The target is acetolactate synthase from Candidatus Cloacimonadota, possibly a single domain of it, and the binder is an antibody Fv.

Target sequence: MVYKIVLVKIDQRSTEATKVQGILTKYGCNIRVRLGLHEVSNEFCANDGLLVLEVQGEQNILENMISELNALEYVQVRLIEM

Starting Fv: VH: QVQLVQSGAEVKKPGASVKVSCETSGYNIALFDMSWVRQAPGHGLEWMGWIYAAKGKINYAQKLQGRVTMTTDTSTSTAYMELRSLRSDDTAVYYCARFSLVTYALDYWGQGTLVTVSS VL: DIQMTQSPSSVSASVGDRVTITCRASQGISNYLAWFQHKPGKAPKLLIYAASRLQSGVPSRFSGSGSGTDFTLTISSLQPEDFATYYCQQSYSDSWTFGQGTRLEIK

Folding the sequences together gives this model.
């Protein structure tokens, strides 16, 4: 079984927290697990941090989700398959 | 379905410029890097550069810096590559190709555009 | 730029043979390595991404392995349609350089 893990790195300069959340909601059916990692706790707001998402679905849909997230300023996205 | 369709073959003289178009469908051109790749006769594939319209980022191969311009027009879903000050060793087939953050590779390619530079 | 060196430059093989092509990067590129098949008059075709992942629609006789600097493309049982030139490409850096290619010919 191959796990598809999306890493979303959010720089502290980001003001895009609402857009990040909106995209995660839009693709909610494609996100099986969501975990936020922060050095200073401030969940999934526009502060710096790392989101770890286990995702599922058709490749085209996942491409759209990842590309929408990566297009946000100060947000970097990477897919890992394990 | 994702499709990339390029403009037709061109014949140019040394010193001229060429602008190749790549019309896309089936995805949002602004959200994916577009790369250009060429192959001269008897040679391998040569990466020319990429453009990422969503963040306004561009990177050109070092040997082409100053001679190449890559642009996109999101209203027509079309990417362009312009190569200036053409030389005979610019004779090649030019490809556009989409970069995917899922594969981290060029997953869809245009059919290629032959550019011939001859006196 | 990261230089990608393929070997061999060409190989002659028969249908049914197992063929192995290698690619070496001038520095570590993790698994950011793709393999392409290129036939005259056609666009290049993605075969393998992330060093070892088979692209959709690609026959399972193709496989990839390696990480870091040393990578291998293997065709387990060569078919007539596999005669082509094969390229590796790294996407680790901002400059997505290709290997020089390996030409696979029918013996």
């Amino acid at each position: 079984m191959v796990y598809k893990i999306v890493l979303v790195k959010i720089d502290q300069r980001s003001t895009e927290a609402t857009k990040v959340q909106g995209i995660l909601t839009k693709y909610g059916c494609n996100i099986r697990v969501r975990l936020g990692l922060h050095e200073v706790s401030n969940e999934f707001c526009a502060n710096d941090g790392l989101l770890v998402l286990e995702v599922q679905g058709e490749q085209n849909i996942l491409e759209n989700m990842i590309s929408e997230l990566n297009a946000l300023e100060y947000v970097q996205v990477r897919l890992i398959e394990m | 379905q994702v499709q990339l369709v390029q403009s037709g073959a061109e014949v140019k003289k040394p010193g001229a410029s060429v602008k190749v178009s790549c019309e896309t469908s089936g995805y949002n051109i602004a959200l994916f890097d577009m790369s250009w790749v060429r192959q001269a006769p008897g040679h391998g594939l040569e990466w020319m550069g990429w453009i990422y319209a969503a963040k306004g980022k561009i990177n050109y191969a070092q040997k082409l810096q100053g001679r190449v311009t890559m642009t996109t027009d999101t209203s027509t879903s079309t990417a362009y590559m312009e190569l200036r000050s053409l030389r005979s060793d610019d004779t090649a087939v030019y490809y556009c190709a989409r970069f995917s953050l899922v594969t981290y590779a060029l997953d869809y390619w245009g059919q290629g555009t032959l550019v011939t530079v001859s006196s | 730029d990261i230089q990608m060196t393929q070997s061999p430059s060409s190989v002659s093989a028969s249908v049914g043979d197992r063929v192995t092509i290698t690619c070496r990067a001038s520095q570590g590129i993790s698994n950011y390595l793709a393999w392409f098949q290129h036939k005259p008059g056609k666009a290049p075709k993605l075969l393998i991404y992330a060093a070892s992942r088979l692209q959709s629609g690609v026959p399972s006789r193709f496989s990839g392995s390696g990480s870091g600097t040393d990578f291998t493309l293997t065709i387990s049982s060569l078919q007539p349609e596999d005669f082509a030139t094969y390229y590796c490409q790294q996407s680790y850096s901002d400059s997505w350089t290709f290997g020089q290619g390996t030409r696979l010919e029918i013996k």

The site consists mainly of a helical stretch from target Q59 to A71 and strand residues from V75 to M82. Numbering runs sequentially along each chain, rather than by an antibody scheme. All structures and effects described here are computed predictions, plausible but not checked by experiment.

The first variant carries heavy-chain K55->A in CDR-H2. The lysine hydrogen-bonds to the backbone of target N70, L72 and V75 and rests against A71. The variant comes out behind its parent, the starting design, in the prediction. It cannot be placed reliably on the target, probably because alanine offers nothing to the backbone carbonyls around the helix end.

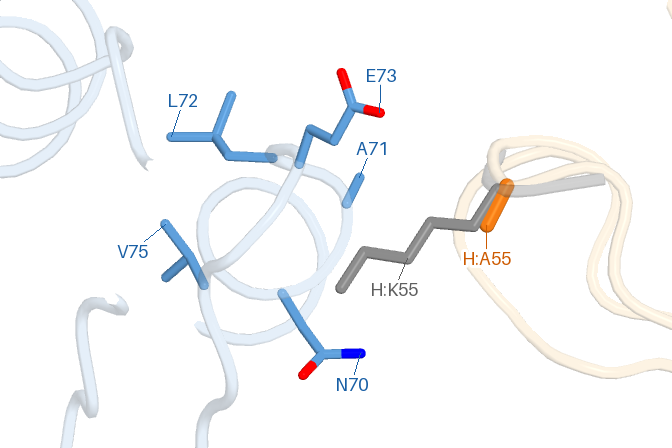
Heavy-chain K55->A overlaid on the parent's pose, with the old side chain gray, the new one orange and target N70, A71, L72, E73 and V75 blue. Throughout, dashed lines are the polar contacts of just the one model drawn; the description keeps to bonds found in a majority of the models.

Heavy-chain R98->E reverses the charge of a CDR-H3 residue that forms a salt bridge with target E63. The modelled interaction gets weaker. No dependable pose emerges, consistent with losing the positive partner of E63 and facing it with another acid.

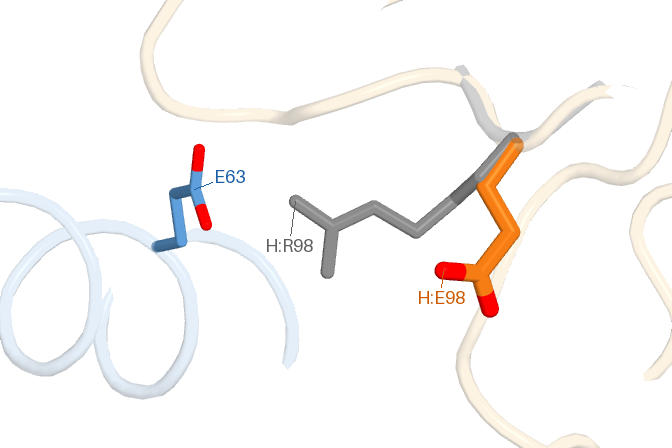
Heavy-chain R98->E overlaid on the parent's pose, beside target E63.

Heavy-chain F32->Y adds a hydroxyl to a CDR-H1 ring that lies against target E63 and S67. This variant underperforms in silico. Its placement is uncertain, so a poor fit for the hydroxyl is only a possible explanation.

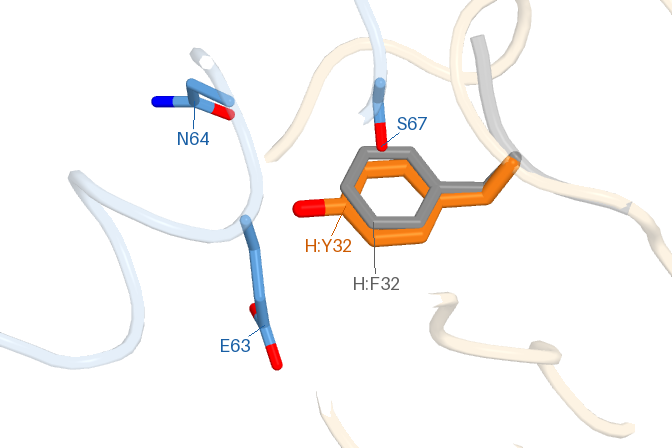
Heavy-chain F32->Y overlaid on the parent's pose, with target E63, N64 and S67.

Heavy-chain R98->F exchanges the arginine paired with target E63 for an aromatic ring. The prediction puts it behind the parent, with no well-defined binding mode. Since both an acidic and a neutral replacement do worse, the lost salt bridge is the likely common cause.

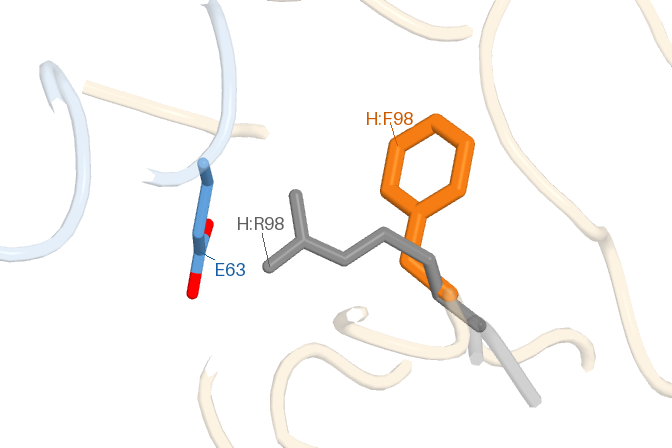
Heavy-chain R98->F beside target E63.

Heavy-chain A54->K lengthens a CDR-H2 side chain that touches target A71. The modelled interaction is essentially unchanged, and the parent stays. Lysine keeps the A71 contact, while heavy-chain Y52 loses a hydrogen bond to target N70. There appears to be room here, but no reward for extra length or charge.

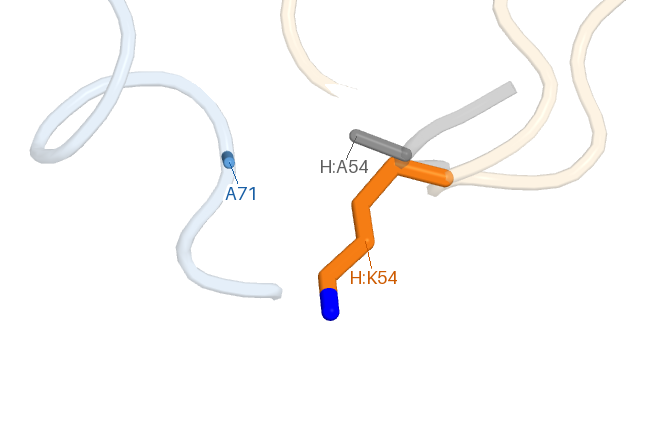
Heavy-chain A54->K next to target A71.

Heavy-chain L31->I alters a CDR-H1 residue that only grazes target S67, E68 and A71. The variant comes out ahead in the prediction and becomes the parent. Isoleucine settles against all three, although light-chain R53 loses its hydrogen bond to the target E81 backbone. Branching nearer the main chain probably suits this face of the helix.

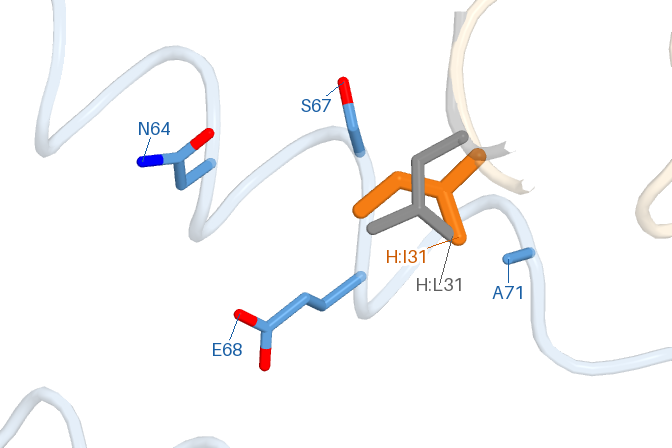
Heavy-chain L31->I with target N64, S67, E68 and A71.

Heavy-chain Y52->L replaces a CDR-H2 tyrosine that hydrogen-bonds to target N70 and to the backbone of N70 and A71. It performs about level with the parent in silico and is not kept. Leucine merely brushes N70, which suggests that the tyrosine's bonds add little net benefit.

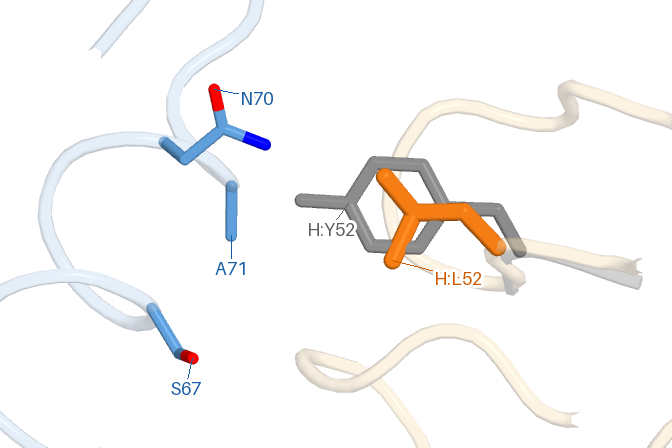
Heavy-chain Y52->L with target S67, N70 and A71.

Heavy-chain D107->A removes a CDR-H3 carboxylate lying close to the like charge of target E63. The modelled interaction gets stronger, and the edit is carried forward. Alanine makes no lasting target contact, but heavy-chain S100 now packs against E63 and heavy-chain Y108 hydrogen-bonds to it, while heavy-chain Y52 loses a bond to target N70. Relief of charge repulsion is the likely reason for the gain.

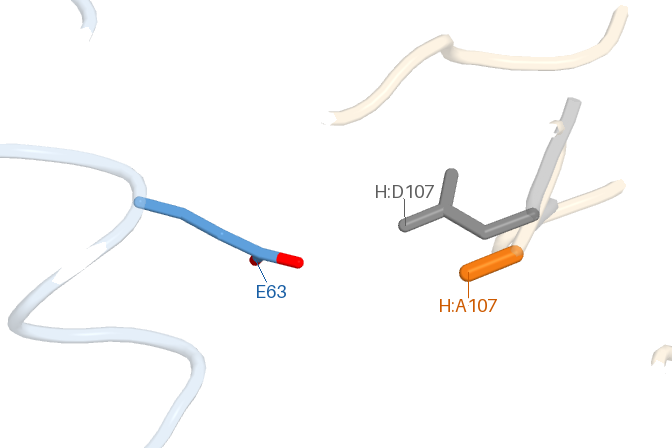
Heavy-chain D107->A near target E63.

Heavy-chain K57->E reverses a CDR-H2 charge that has no stable contact with the target. The variant underperforms in silico. Glutamate makes no stable contact either; heavy-chain Y108 loses its bond to target E63, and heavy-chain Y52 regains its bond to N70. These contacts do not clearly explain the result.

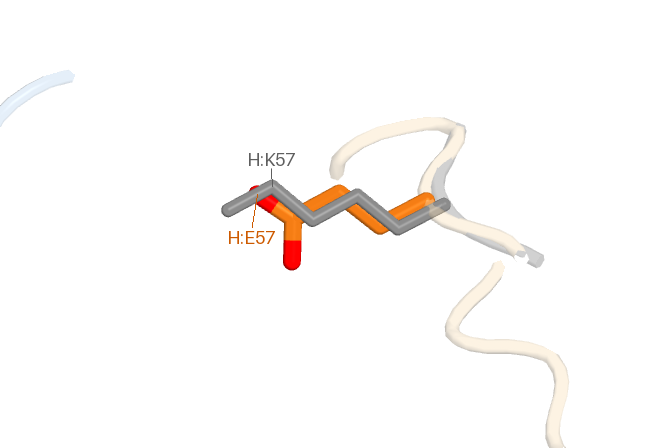
Heavy-chain K57->E, with no target residue near enough to draw.

Heavy-chain Y27->W enlarges a CDR-H1 ring in marginal contact with target N64. The prediction is about even, so the parent is retained. Tryptophan lies more fully against N64, and the bond from heavy-chain Y52 to target N70 returns. Extra packing on this polar residue seems to be worth little.

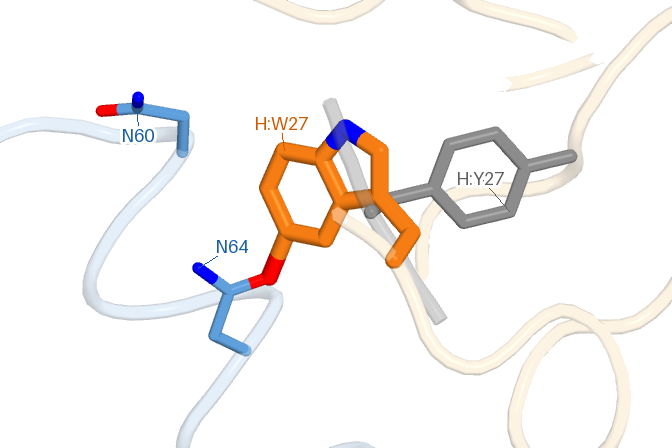
Heavy-chain Y27->W with target N60 and N64.

Light-chain Y49->R changes a framework residue that hydrogen-bonds to target E81. The variant falls behind in the prediction. Arginine forms a salt bridge with E81, and contacts appear elsewhere with target N70, E73 and R78, but heavy-chain Y108 lets go of E63. The new ion pair may not repay the cost of taking its charges out of water.

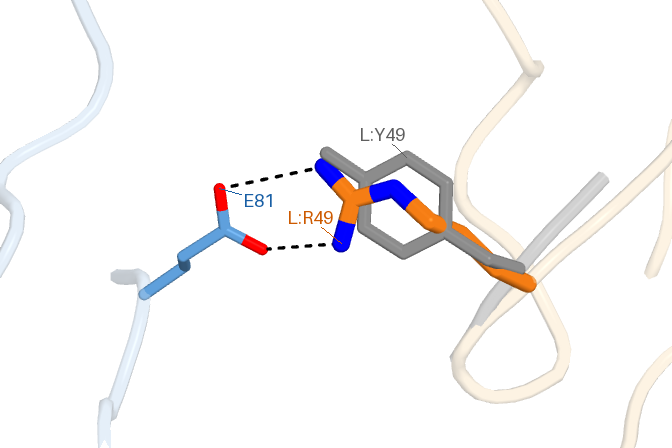
Light-chain Y49->R beside target E81.

Heavy-chain L101->V shortens a CDR-H3 side chain that sits against target I66 and N70. The modelled interaction weakens. Valine keeps I66 but no longer reaches N70, a loss that a hydrogen bond gained between light-chain Y32 and target R78 apparently does not offset.

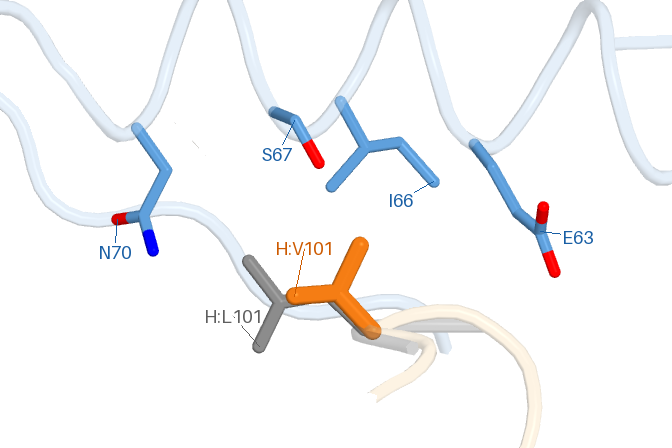
Heavy-chain L101->V with target E63, I66, S67 and N70.

Heavy-chain L101->H puts a polar ring in place of the same leucine on target I66 and N70. It also underperforms in silico. Histidine only skims I66, N70 and L79, although hydrogen bonds to N70 and R78 form elsewhere. Together, the two replacements suggest that this spot needs a nonpolar side chain with leucine's reach.

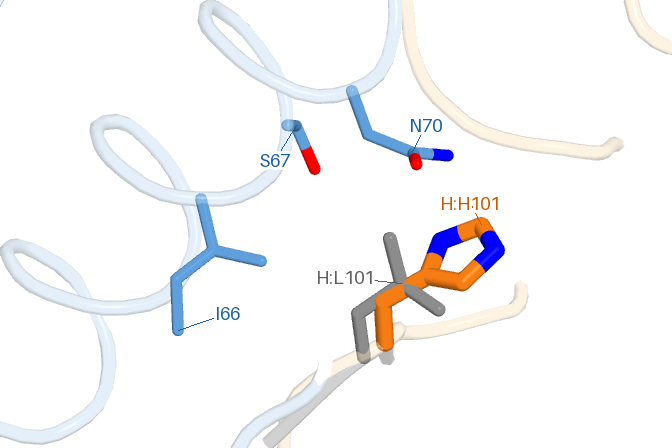
Heavy-chain L101->H with target I66, S67 and N70.

Heavy-chain K55->E places an acid where lysine bonds to the backbone of target N70, L72 and V75 and touches A71. The variant comes out far behind in the prediction and has no reliable pose. Like alanine, glutamate cannot donate these hydrogen bonds, and its charge probably also repels the carbonyl oxygens at the helix end.

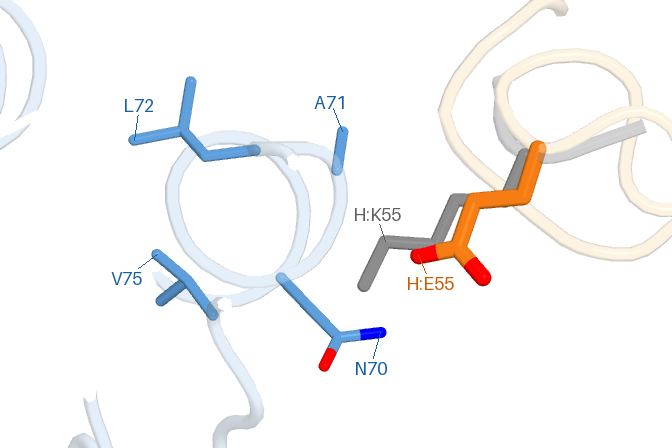
Heavy-chain K55->E overlaid on the parent's pose, with target N70, A71, L72 and V75.

Heavy-chain S100->F replaces a small CDR-H3 residue that hydrogen-bonds to target E63 and packs against it. The modelled interaction gets much weaker. Phenylalanine contacts Q59 and E63, and E63 now bonds to the backbone of heavy-chain L101 and V102, giving up heavy-chain R98 and Y108. The bulky ring likely disrupts the polar network around E63, including its salt bridge.

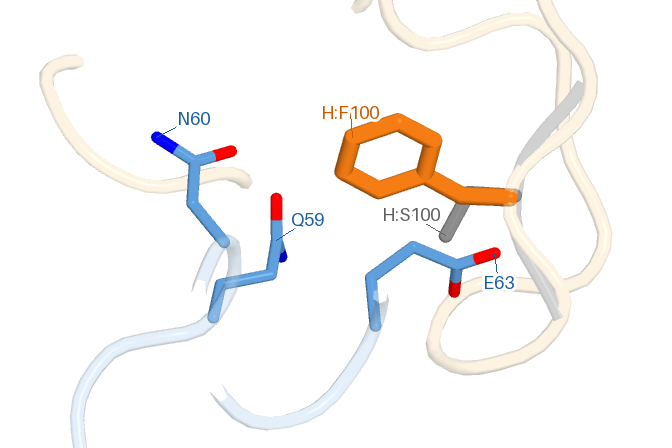
Heavy-chain S100->F with target Q59, N60 and E63.

Heavy-chain D33->Y changes a CDR-H1 acid that has no persistent target contact. The variant outperforms the parent in silico and is kept. Tyrosine touches target N70 only lightly; heavy-chain Y52 recovers its bond to N70, and heavy-chain Y108 loses its bond to E63. The same exchange accompanies heavy-chain K57->E, so it does not explain the gain. Removing a negative charge near an acidic helix may contribute.

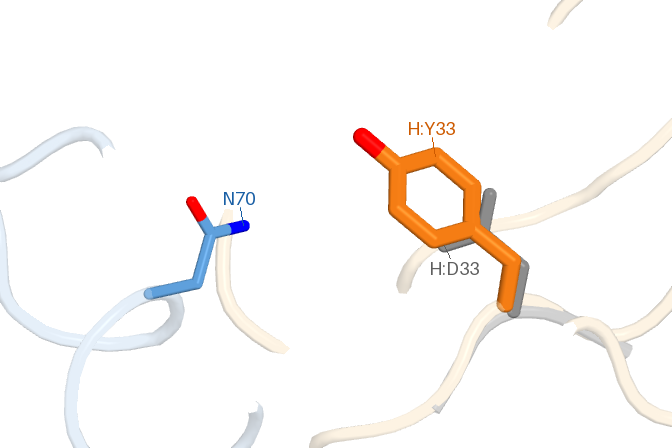
Heavy-chain D33->Y near target N70.

The best design combines heavy-chain L31->I, D107->A and D33->Y. It comes out far ahead of the starting design in the prediction, with moderate confidence in its modelled interface.

Final Fv: VH: QVQLVQSGAEVKKPGASVKVSCETSGYNIAIFYMSWVRQAPGHGLEWMGWIYAAKGKINYAQKLQGRVTMTTDTSTSTAYMELRSLRSDDTAVYYCARFSLVTYALAYWGQGTLVTVSS VL: DIQMTQSPSSVSASVGDRVTITCRASQGISNYLAWFQHKPGKAPKLLIYAASRLQSGVPSRFSGSGSGTDFTLTISSLQPEDFATYYCQQSYSDSWTFGQGTRLEIK

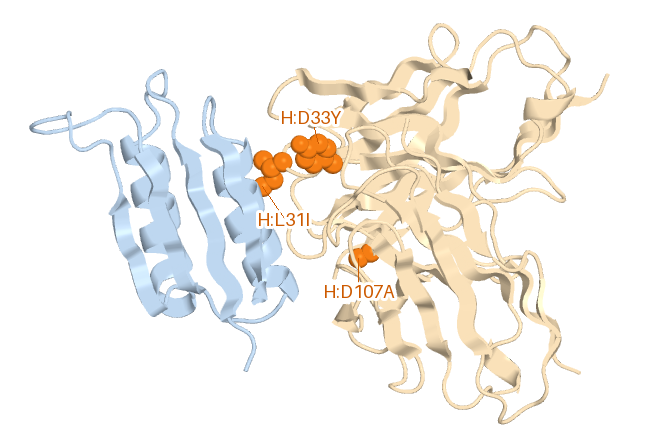
The whole final complex, with the target pale blue, the binder pale orange and the side chains that differ from the start as orange spheres.

The predictions favor a binder with two positive anchors: heavy-chain K55 donating hydrogen bonds to the backbone of target N70 and V75, and heavy-chain R98 pairing with target E63, supported by the small, polar heavy-chain S100. Along the helix, they favor closely fitted nonpolar side chains: heavy-chain I31 on target S67, E68 and A71, heavy-chain F32 on E63 and S67, and heavy-chain L101 on I66 and N70. Heavy-chain V102 and Y104 reach target L79, and light-chain R53 pairs with E81, although no variant tests these positions.

Heavy-chain positions 27, 52 and 54 tolerate the replacements tried without benefiting from them. The predictions disfavor acids at heavy-chain positions 33, 55, 57, 98 and 107, bulk at 100, an added hydroxyl at 32, a shorter or polar side chain at 101, and arginine at light-chain position 49.